Client: What is the target, and where does the binder sit?

Consultant: It is a Lar family restriction alleviation protein from Clostridium, possibly just one domain. The binder, a nanobody, covers a site made of strands, a helix and the loop that follows it.

Client: These are the sequences, each numbered sequentially rather than by an antibody scheme.

Target: MIWIECIKSIASTGKAGKCPYCGNINTDYAHVKVDNENGYLDVWCNECKKMGHISRVRINKEIKNVINLDEVHKVIPKYEITY

Starting nanobody: DVQLQASGGGSVQAGGSLRLSCVASQNISSFILLGWYRQVPGSQRERVALILIGFIYYAGSVEGRFTISRDNAKNSIYLQMNNLKPEDSAVYYCRAATLYDYWGQGTQVTVSS

Structure prediction before any mutation:
Amino acid sequence: MIWIECIKSIASTGKAGKCPYCGNINTDYAHVKVDNENGYLDVWCNECKKMGHISRVRINKEIKNVINLDEVHKVIPKYEITY
Amino acid sequence: DVQLQASGGGSVQAGGSLRLSCVASQNISSFILLGWYRQVPGSQRERVALILIGFIYYAGSVEGRFTISRDNAKNSIYLQMNNLKPEDSAVYYCRAATLYDYWGQGTQVTVSS
């Protein structure tokens, strides 16, 4: 899971940190709420135009930067998904 | 400017099938959100099925019965609706969104018992 360090960084600091491909800190993320308790996480690098998609994420009150399905196009870019 | 043309609605008996089509006037490969919504008069438009980046959403009431798909070569979005129920009766609207948000004109689906 090449995006694992970004996922850890989001959980501990609220920021995605360094891109695993290029090292640039121009990264971002969003949690997308699917139902009351569940969703997914997208994390991306704006330099490489690559992104990670982490399914089956629990959405609770401590999860930061949560958006609704209807808002995805306003926040999440269409980059290349890598795993 | 993108125009979406929805078609394929009609009247069917419960248990029947319909296939909705939505043709875009431009290439849809770059769109972040493609999907189908539905609305009954007097209610808010509700999500039915969405193609997102890395995720396909289905409303709980249609999961297992409806399948959303896309054909980028034909600039089209489809909704295959199987085992239709009277509560599926609504106007179905396709949506395609990137920076801008585009909606089709709607196609009526009527399911009788």

Consultant: Every structure and outcome here is a computed prediction, with no assay behind it. Each candidate is compared with the parent, the best design up to that point.

Client: Would the nanobody bind better or worse after I32R in CDR1?

Consultant: Better, by prediction, so it becomes the parent. Isoleucine lies against target V72, H73 and P77. Arginine lies against H73, I76 and P77 and hydrogen-bonds to the H73 backbone, which a hydrocarbon side chain cannot do. That bond may explain the gain.

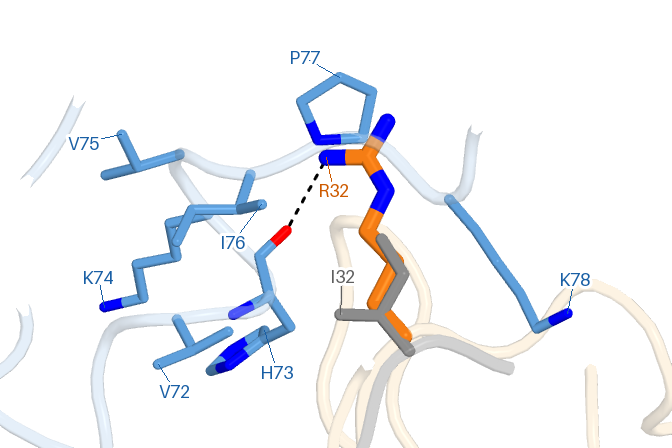
I32R beside target H73, I76 and P77, with the old side chain gray, the new one orange and target residues blue. Only one of the repeated predictions is pictured each time, with dashes for its possible hydrogen bonds; the text goes by what most predictions agree on, which may be fewer bonds.

Client: Do S30D and F31M, both in CDR1, loosen the hold?

Consultant: No, the predicted hold becomes firmer, and both carry forward. Each position only grazes target K78, before and after. Aspartate may suit the nearby positive charge, but the contacts single out neither edit.

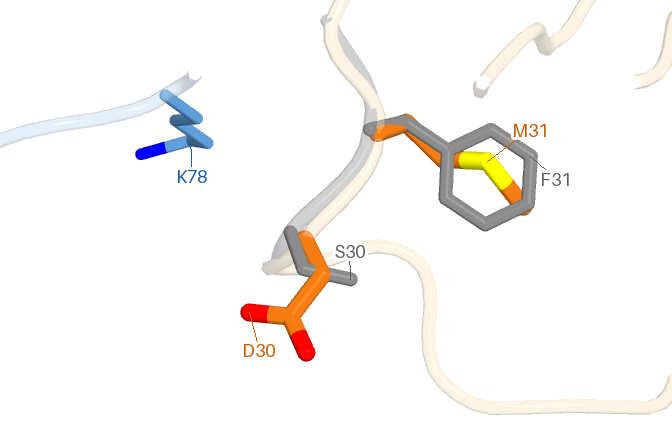
S30D and F31M near target K78.

Client: Before I order L52I in CDR2, does it hurt binding?

Consultant: Yes, predicted binding suffers, so the parent stays. Leucine only brushes target Y40, L69 and V72, while isoleucine settles against Y40 and V72. However, binder R95 loses its salt bridge to target D70, which may outweigh the closer packing.

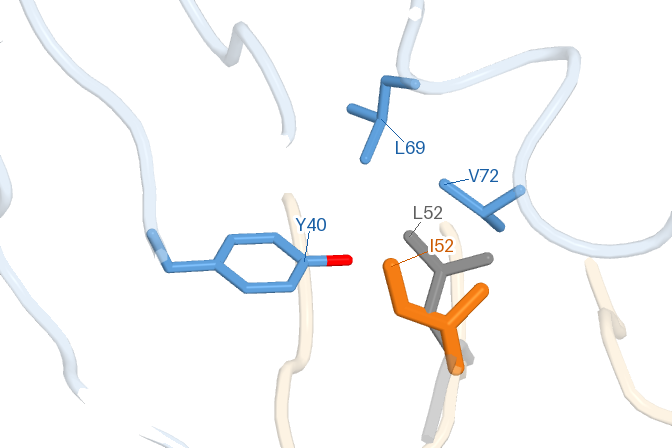
L52I with target Y40, L69 and V72.

Client: What happens with F55W in CDR2 plus T98D and Y100G in CDR3?

Consultant: Binding likely goes up, and this is the new parent. Phenylalanine touches target V34 and Y40; the broader tryptophan spans V34, N38, G39 and R56. Threonine skims target H73, whereas aspartate forms a salt bridge with K78. Position 100 makes no lasting contact either way. The pose shifts, with binder R32 now bonding to the backbone of target I76 and P77, and binder D30 to that of K78. No single edit can take the credit.

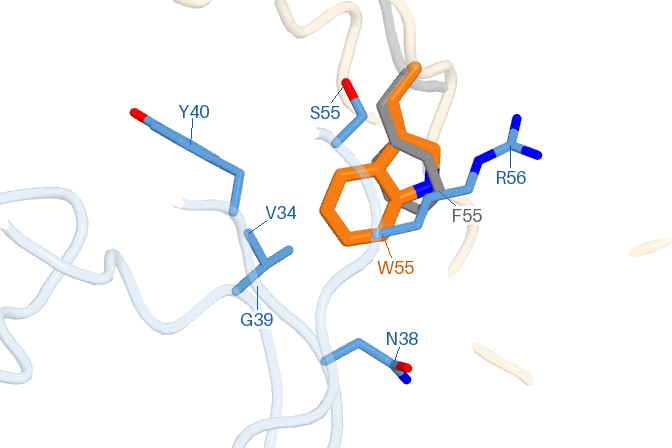
F55W with target V34, N38, G39 and R56, the old binder overlaid on the new pose.

Client: Is binding better or worse with R32P, W55F and Y57F?

Consultant: Far worse, the prediction says, and no reliable pose emerges. Proline cannot donate arginine's hydrogen bonds, phenylalanine is smaller than tryptophan, and CDR2 position 57 loses the hydroxyl that presumably bonds to target D35. Any of these could matter.

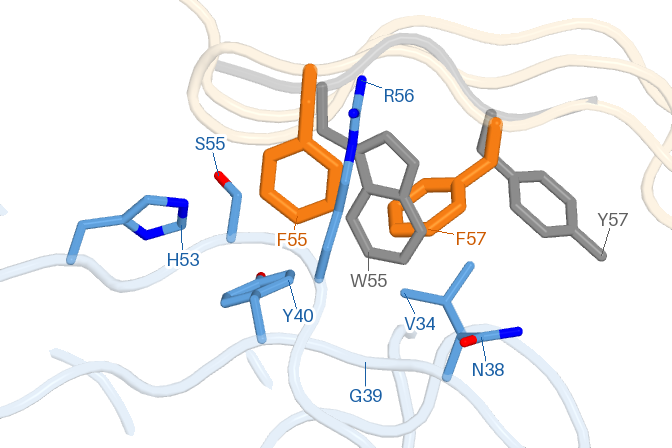
W55F and Y57F near target V34, Y40 and R56, overlaid on the parent's pose.

Client: Does R32I with L99G in CDR3 weaken the grip?

Consultant: Yes, the modelled grip is much weaker. Isoleucine rests on target V72, H73, P77 and K78 without arginine's backbone bonds, and glycine gives up leucine's contact with K78. The pose shifts, and the two edits cannot be separated here.

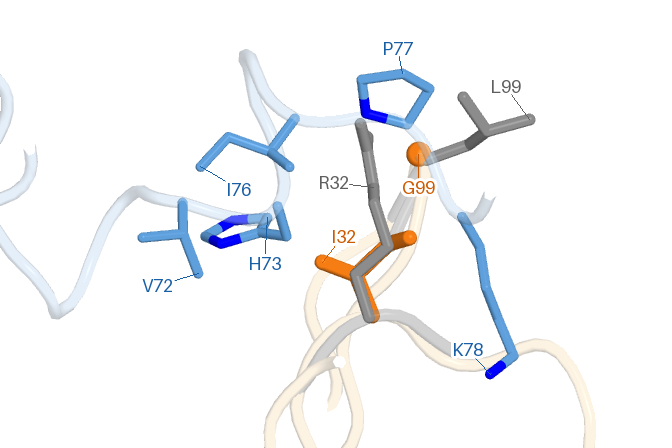
R32I and L99G with target H73, P77 and K78, the old binder overlaid on the new pose.

Client: Before R32G with Y57K goes on the order sheet, does it hurt?

Consultant: Yes, predicted binding suffers badly, with no dependable pose. Glycine has no side chain to reach the target loop, and lysine replaces a ring that sits on target V34 and D35. Both losses are plausible causes.

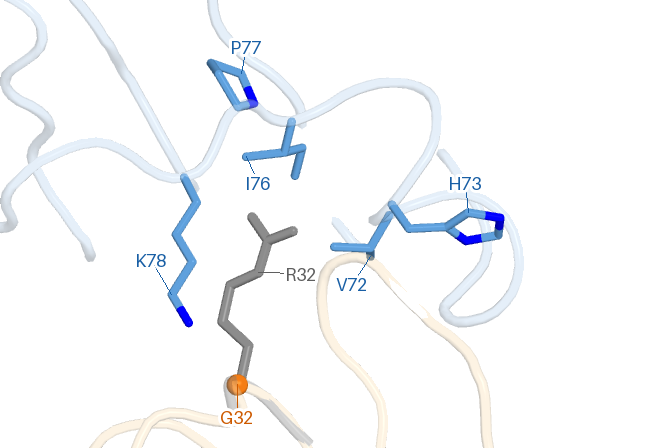
R32G near target I76 and P77, overlaid on the parent's pose.

Client: What happens with L33F in CDR1 and L50A in CDR2?

Consultant: Binding likely drops sharply. Position 33 still meets target L69, while alanine loses leucine's light touch on V34 and L69. Binder L52 also leaves target V34, and binder Y57 loses its bond to target D35, so the size changes may disturb neighboring side chains.

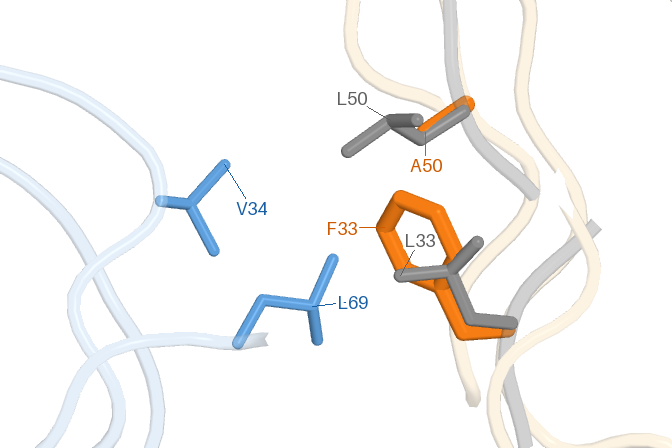
L33F and L50A with target V34 and L69.

Client: Better or worse after W55Y alone?

Consultant: Much worse, as modelled. Tyrosine touches target V34 and Y40, as phenylalanine does, and gives up N38, G39 and R56. The pose shifts, and binder D30 and R32 lose their bonds to the backbone of target K78 and P77, respectively. I infer that tryptophan's larger ring helps seat the whole nanobody.

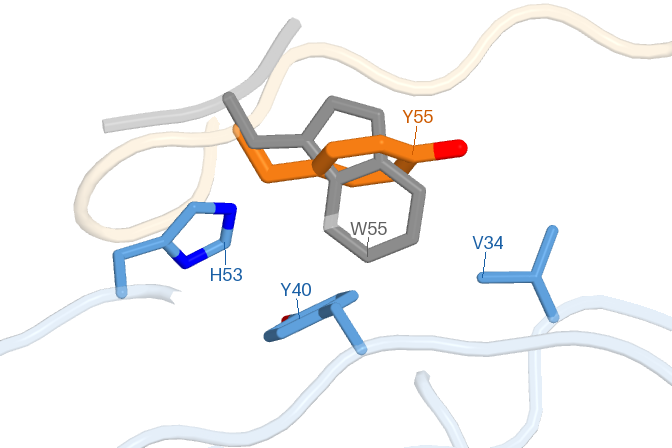
W55Y with target V34, Y40 and H53, the old binder overlaid on the new pose.

Client: Do L33Y, L50F and Y57R reduce the hold?

Consultant: Yes, the predicted hold is greatly reduced. Y33 keeps target L69 and F50 presses on target V34, but R57 trades tyrosine's contacts with target V34 and D35 for a likely repulsive position near target R56. Binder R32 also leaves the loop backbone for target D42 and H53. The blame may be shared.

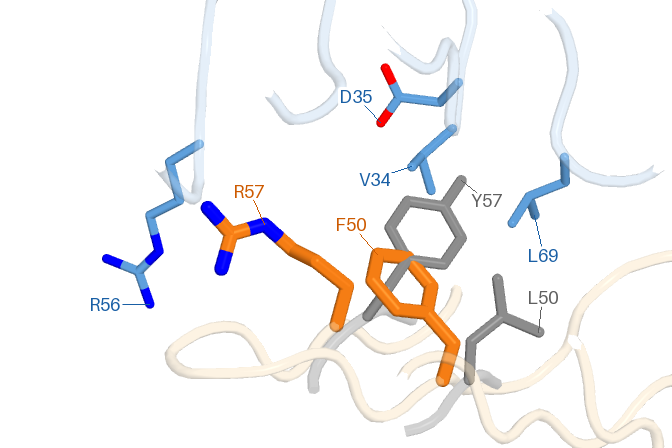
Y57R and L50F with target V34, D35, R56 and L69.

Client: Before I order L50I with L99I, is there a cost?

Consultant: Yes, a large predicted one. Position 50 goes from grazing target V34 and L69 to grazing only L69, and position 99 leaves target K78 and merely brushes H73. Isoleucine branches nearer the backbone and may fit less well, though such modest contact changes hardly explain so large a drop.

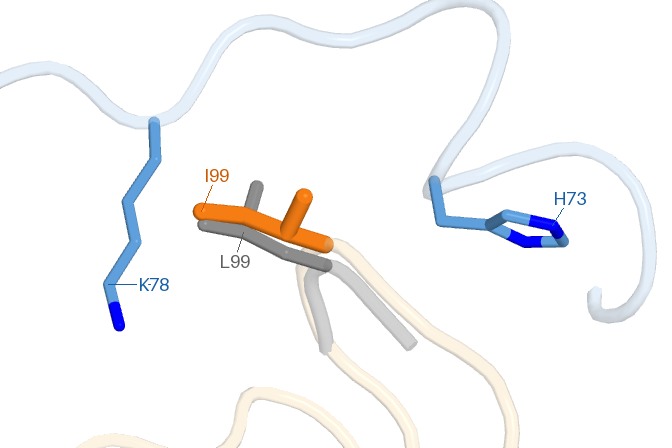
L99I with target H73 and K78.

Client: What happens with I53L in CDR2 together with L99Y?

Consultant: Binding likely falls steeply, and the pose cannot be placed with confidence. In the parent, binder I53 makes backbone hydrogen bonds with target H53 and S55 and nestles against H53 and I81. Leucine might upset that fit, or tyrosine might crowd the area by target K78.

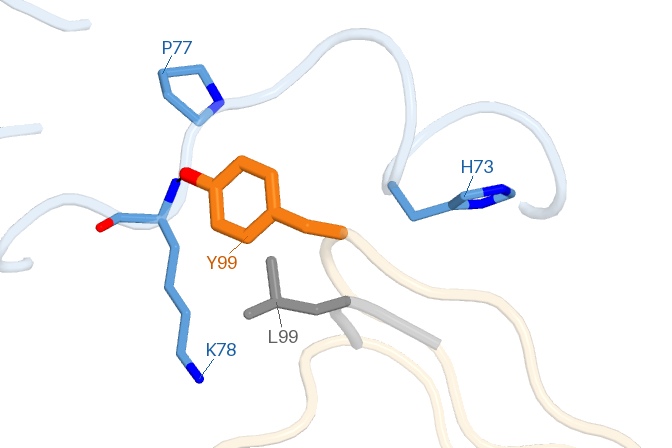
L99Y near target H73, P77 and K78.

Client: Would R32I on its own bind better or worse?

Consultant: Far worse, by prediction. Isoleucine again lies on target V72, H73, P77 and K78 without bonding to the loop backbone. The pose shifts, and framework Y37 and R47 of the binder engage target D70, evidently without compensating. So this edit is damaging even without L99G.

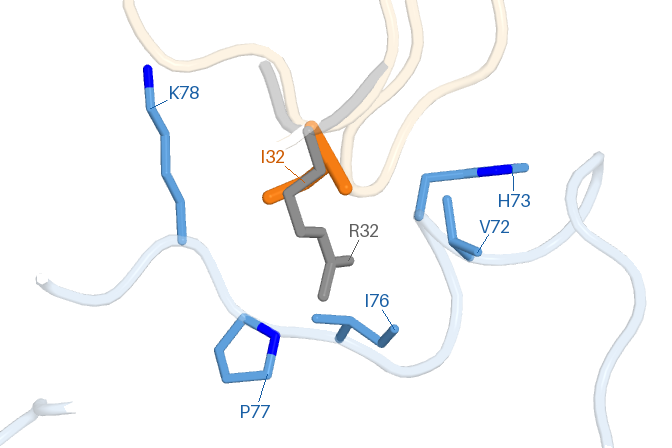
R32I with target V72, H73, P77 and K78, the old binder overlaid on the new pose.

Client: Does M31F loosen the hold?

Consultant: No, the computed hold is firmer, and this becomes the parent. Neither residue keeps in contact with the target, so the contacts offer no explanation. Restoring the original phenylalanine might help shape CDR1.

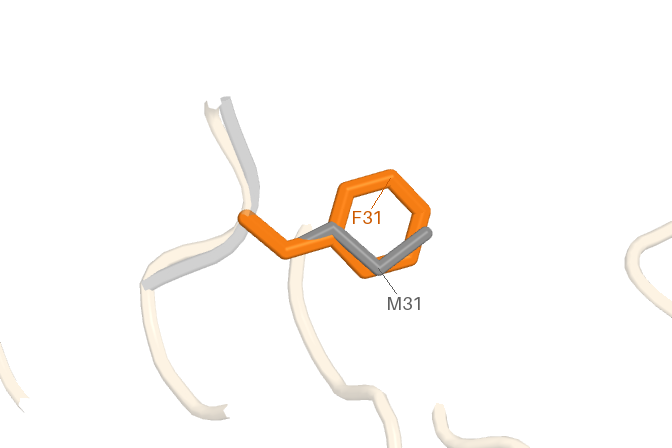
M31F, with no target residue close enough to draw.

Client: Before I order L33V, Y57W and D98Y together, do they hurt?

Consultant: Yes, predicted binding suffers. V33 retains target L69, and W57 preserves tyrosine's contacts with target V34 and D35, hydrogen bond included. Y98 lies against target I76 and K78 but cannot form aspartate's salt bridge, and binder D30 and R32 lose their earlier bonds to the loop backbone. Those polar losses may explain the decline.

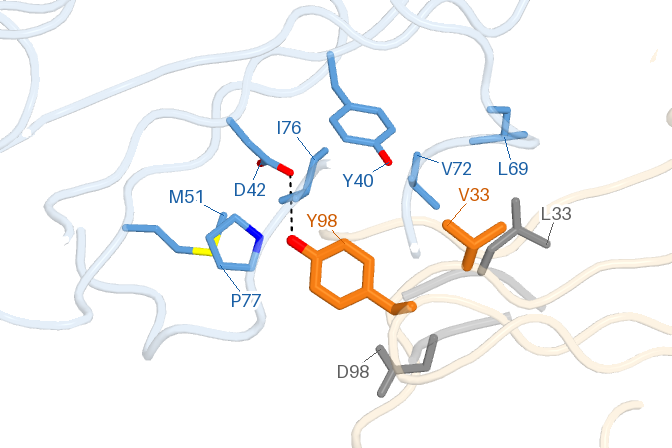
D98Y and L33V with target L69, V72, I76 and P77.

Client: What happens with R32G, D98E and L99Y?

Consultant: Binding likely goes down a long way. E98 keeps the salt bridge to target K78, and Y99 leans on that lysine where leucine only skims it. But G32 loses arginine's backbone bonds, and the salt bridges from binder D30 to target K78 and binder R95 to target D70 disappear. Losing arginine is my main suspect, though it is not isolated here.

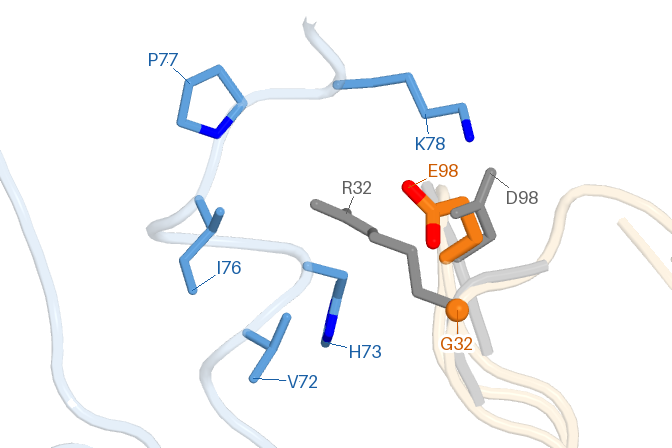
R32G and D98E with target I76, P77 and K78.

Client: Which design comes out best?

Consultant: The M31F candidate, which differs from the start by S30D, I32R, F55W, T98D and Y100G. It is predicted to bind far better, with a confidently modelled interface.

Its sequence is: DVQLQASGGGSVQAGGSLRLSCVASQNISDFRLLGWYRQVPGSQRERVALILIGWIYYAGSVEGRFTISRDNAKNSIYLQMNNLKPEDSAVYYCRAADLGDYWGQGTQVTVSS

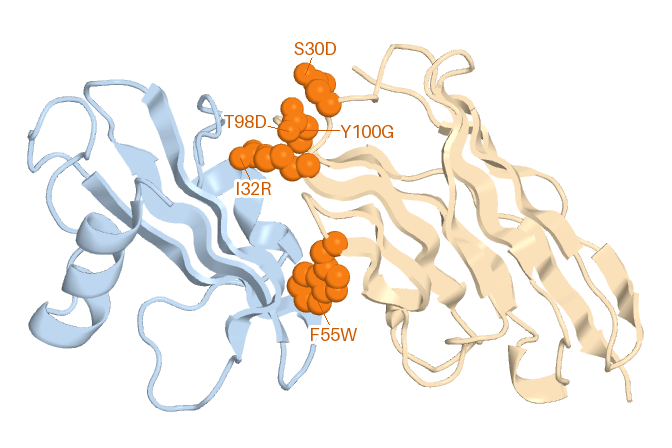
The final complex, with the target pale blue, the binder pale orange and side chains that differ from the start as orange spheres.

Client: So what does this target want from a binder?

Consultant: The predictions favor arginine at binder position 32, bonding to the backbone of target I76 and P77, and tryptophan at 55, spread over target V34, N38, G39 and R56. Single edits support both. With less direct evidence, they favor acidic residues at 30 and 98 around target K78, isoleucine at 53 against target H53 and I81, and a hydrogen-bonding aromatic at 57 by target V34 and D35. Binder R95 pairs with target D70, while binder L33 and L52 cover target L69 and V34, and phenylalanine is preferred over methionine at 31.

The predictions argue against losing arginine at 32, a smaller ring at 55 and isoleucine at 52. Positive charge at 57 and replacements for leucine at 33, 50 or 99 also fare poorly, though only ever in combination with other edits.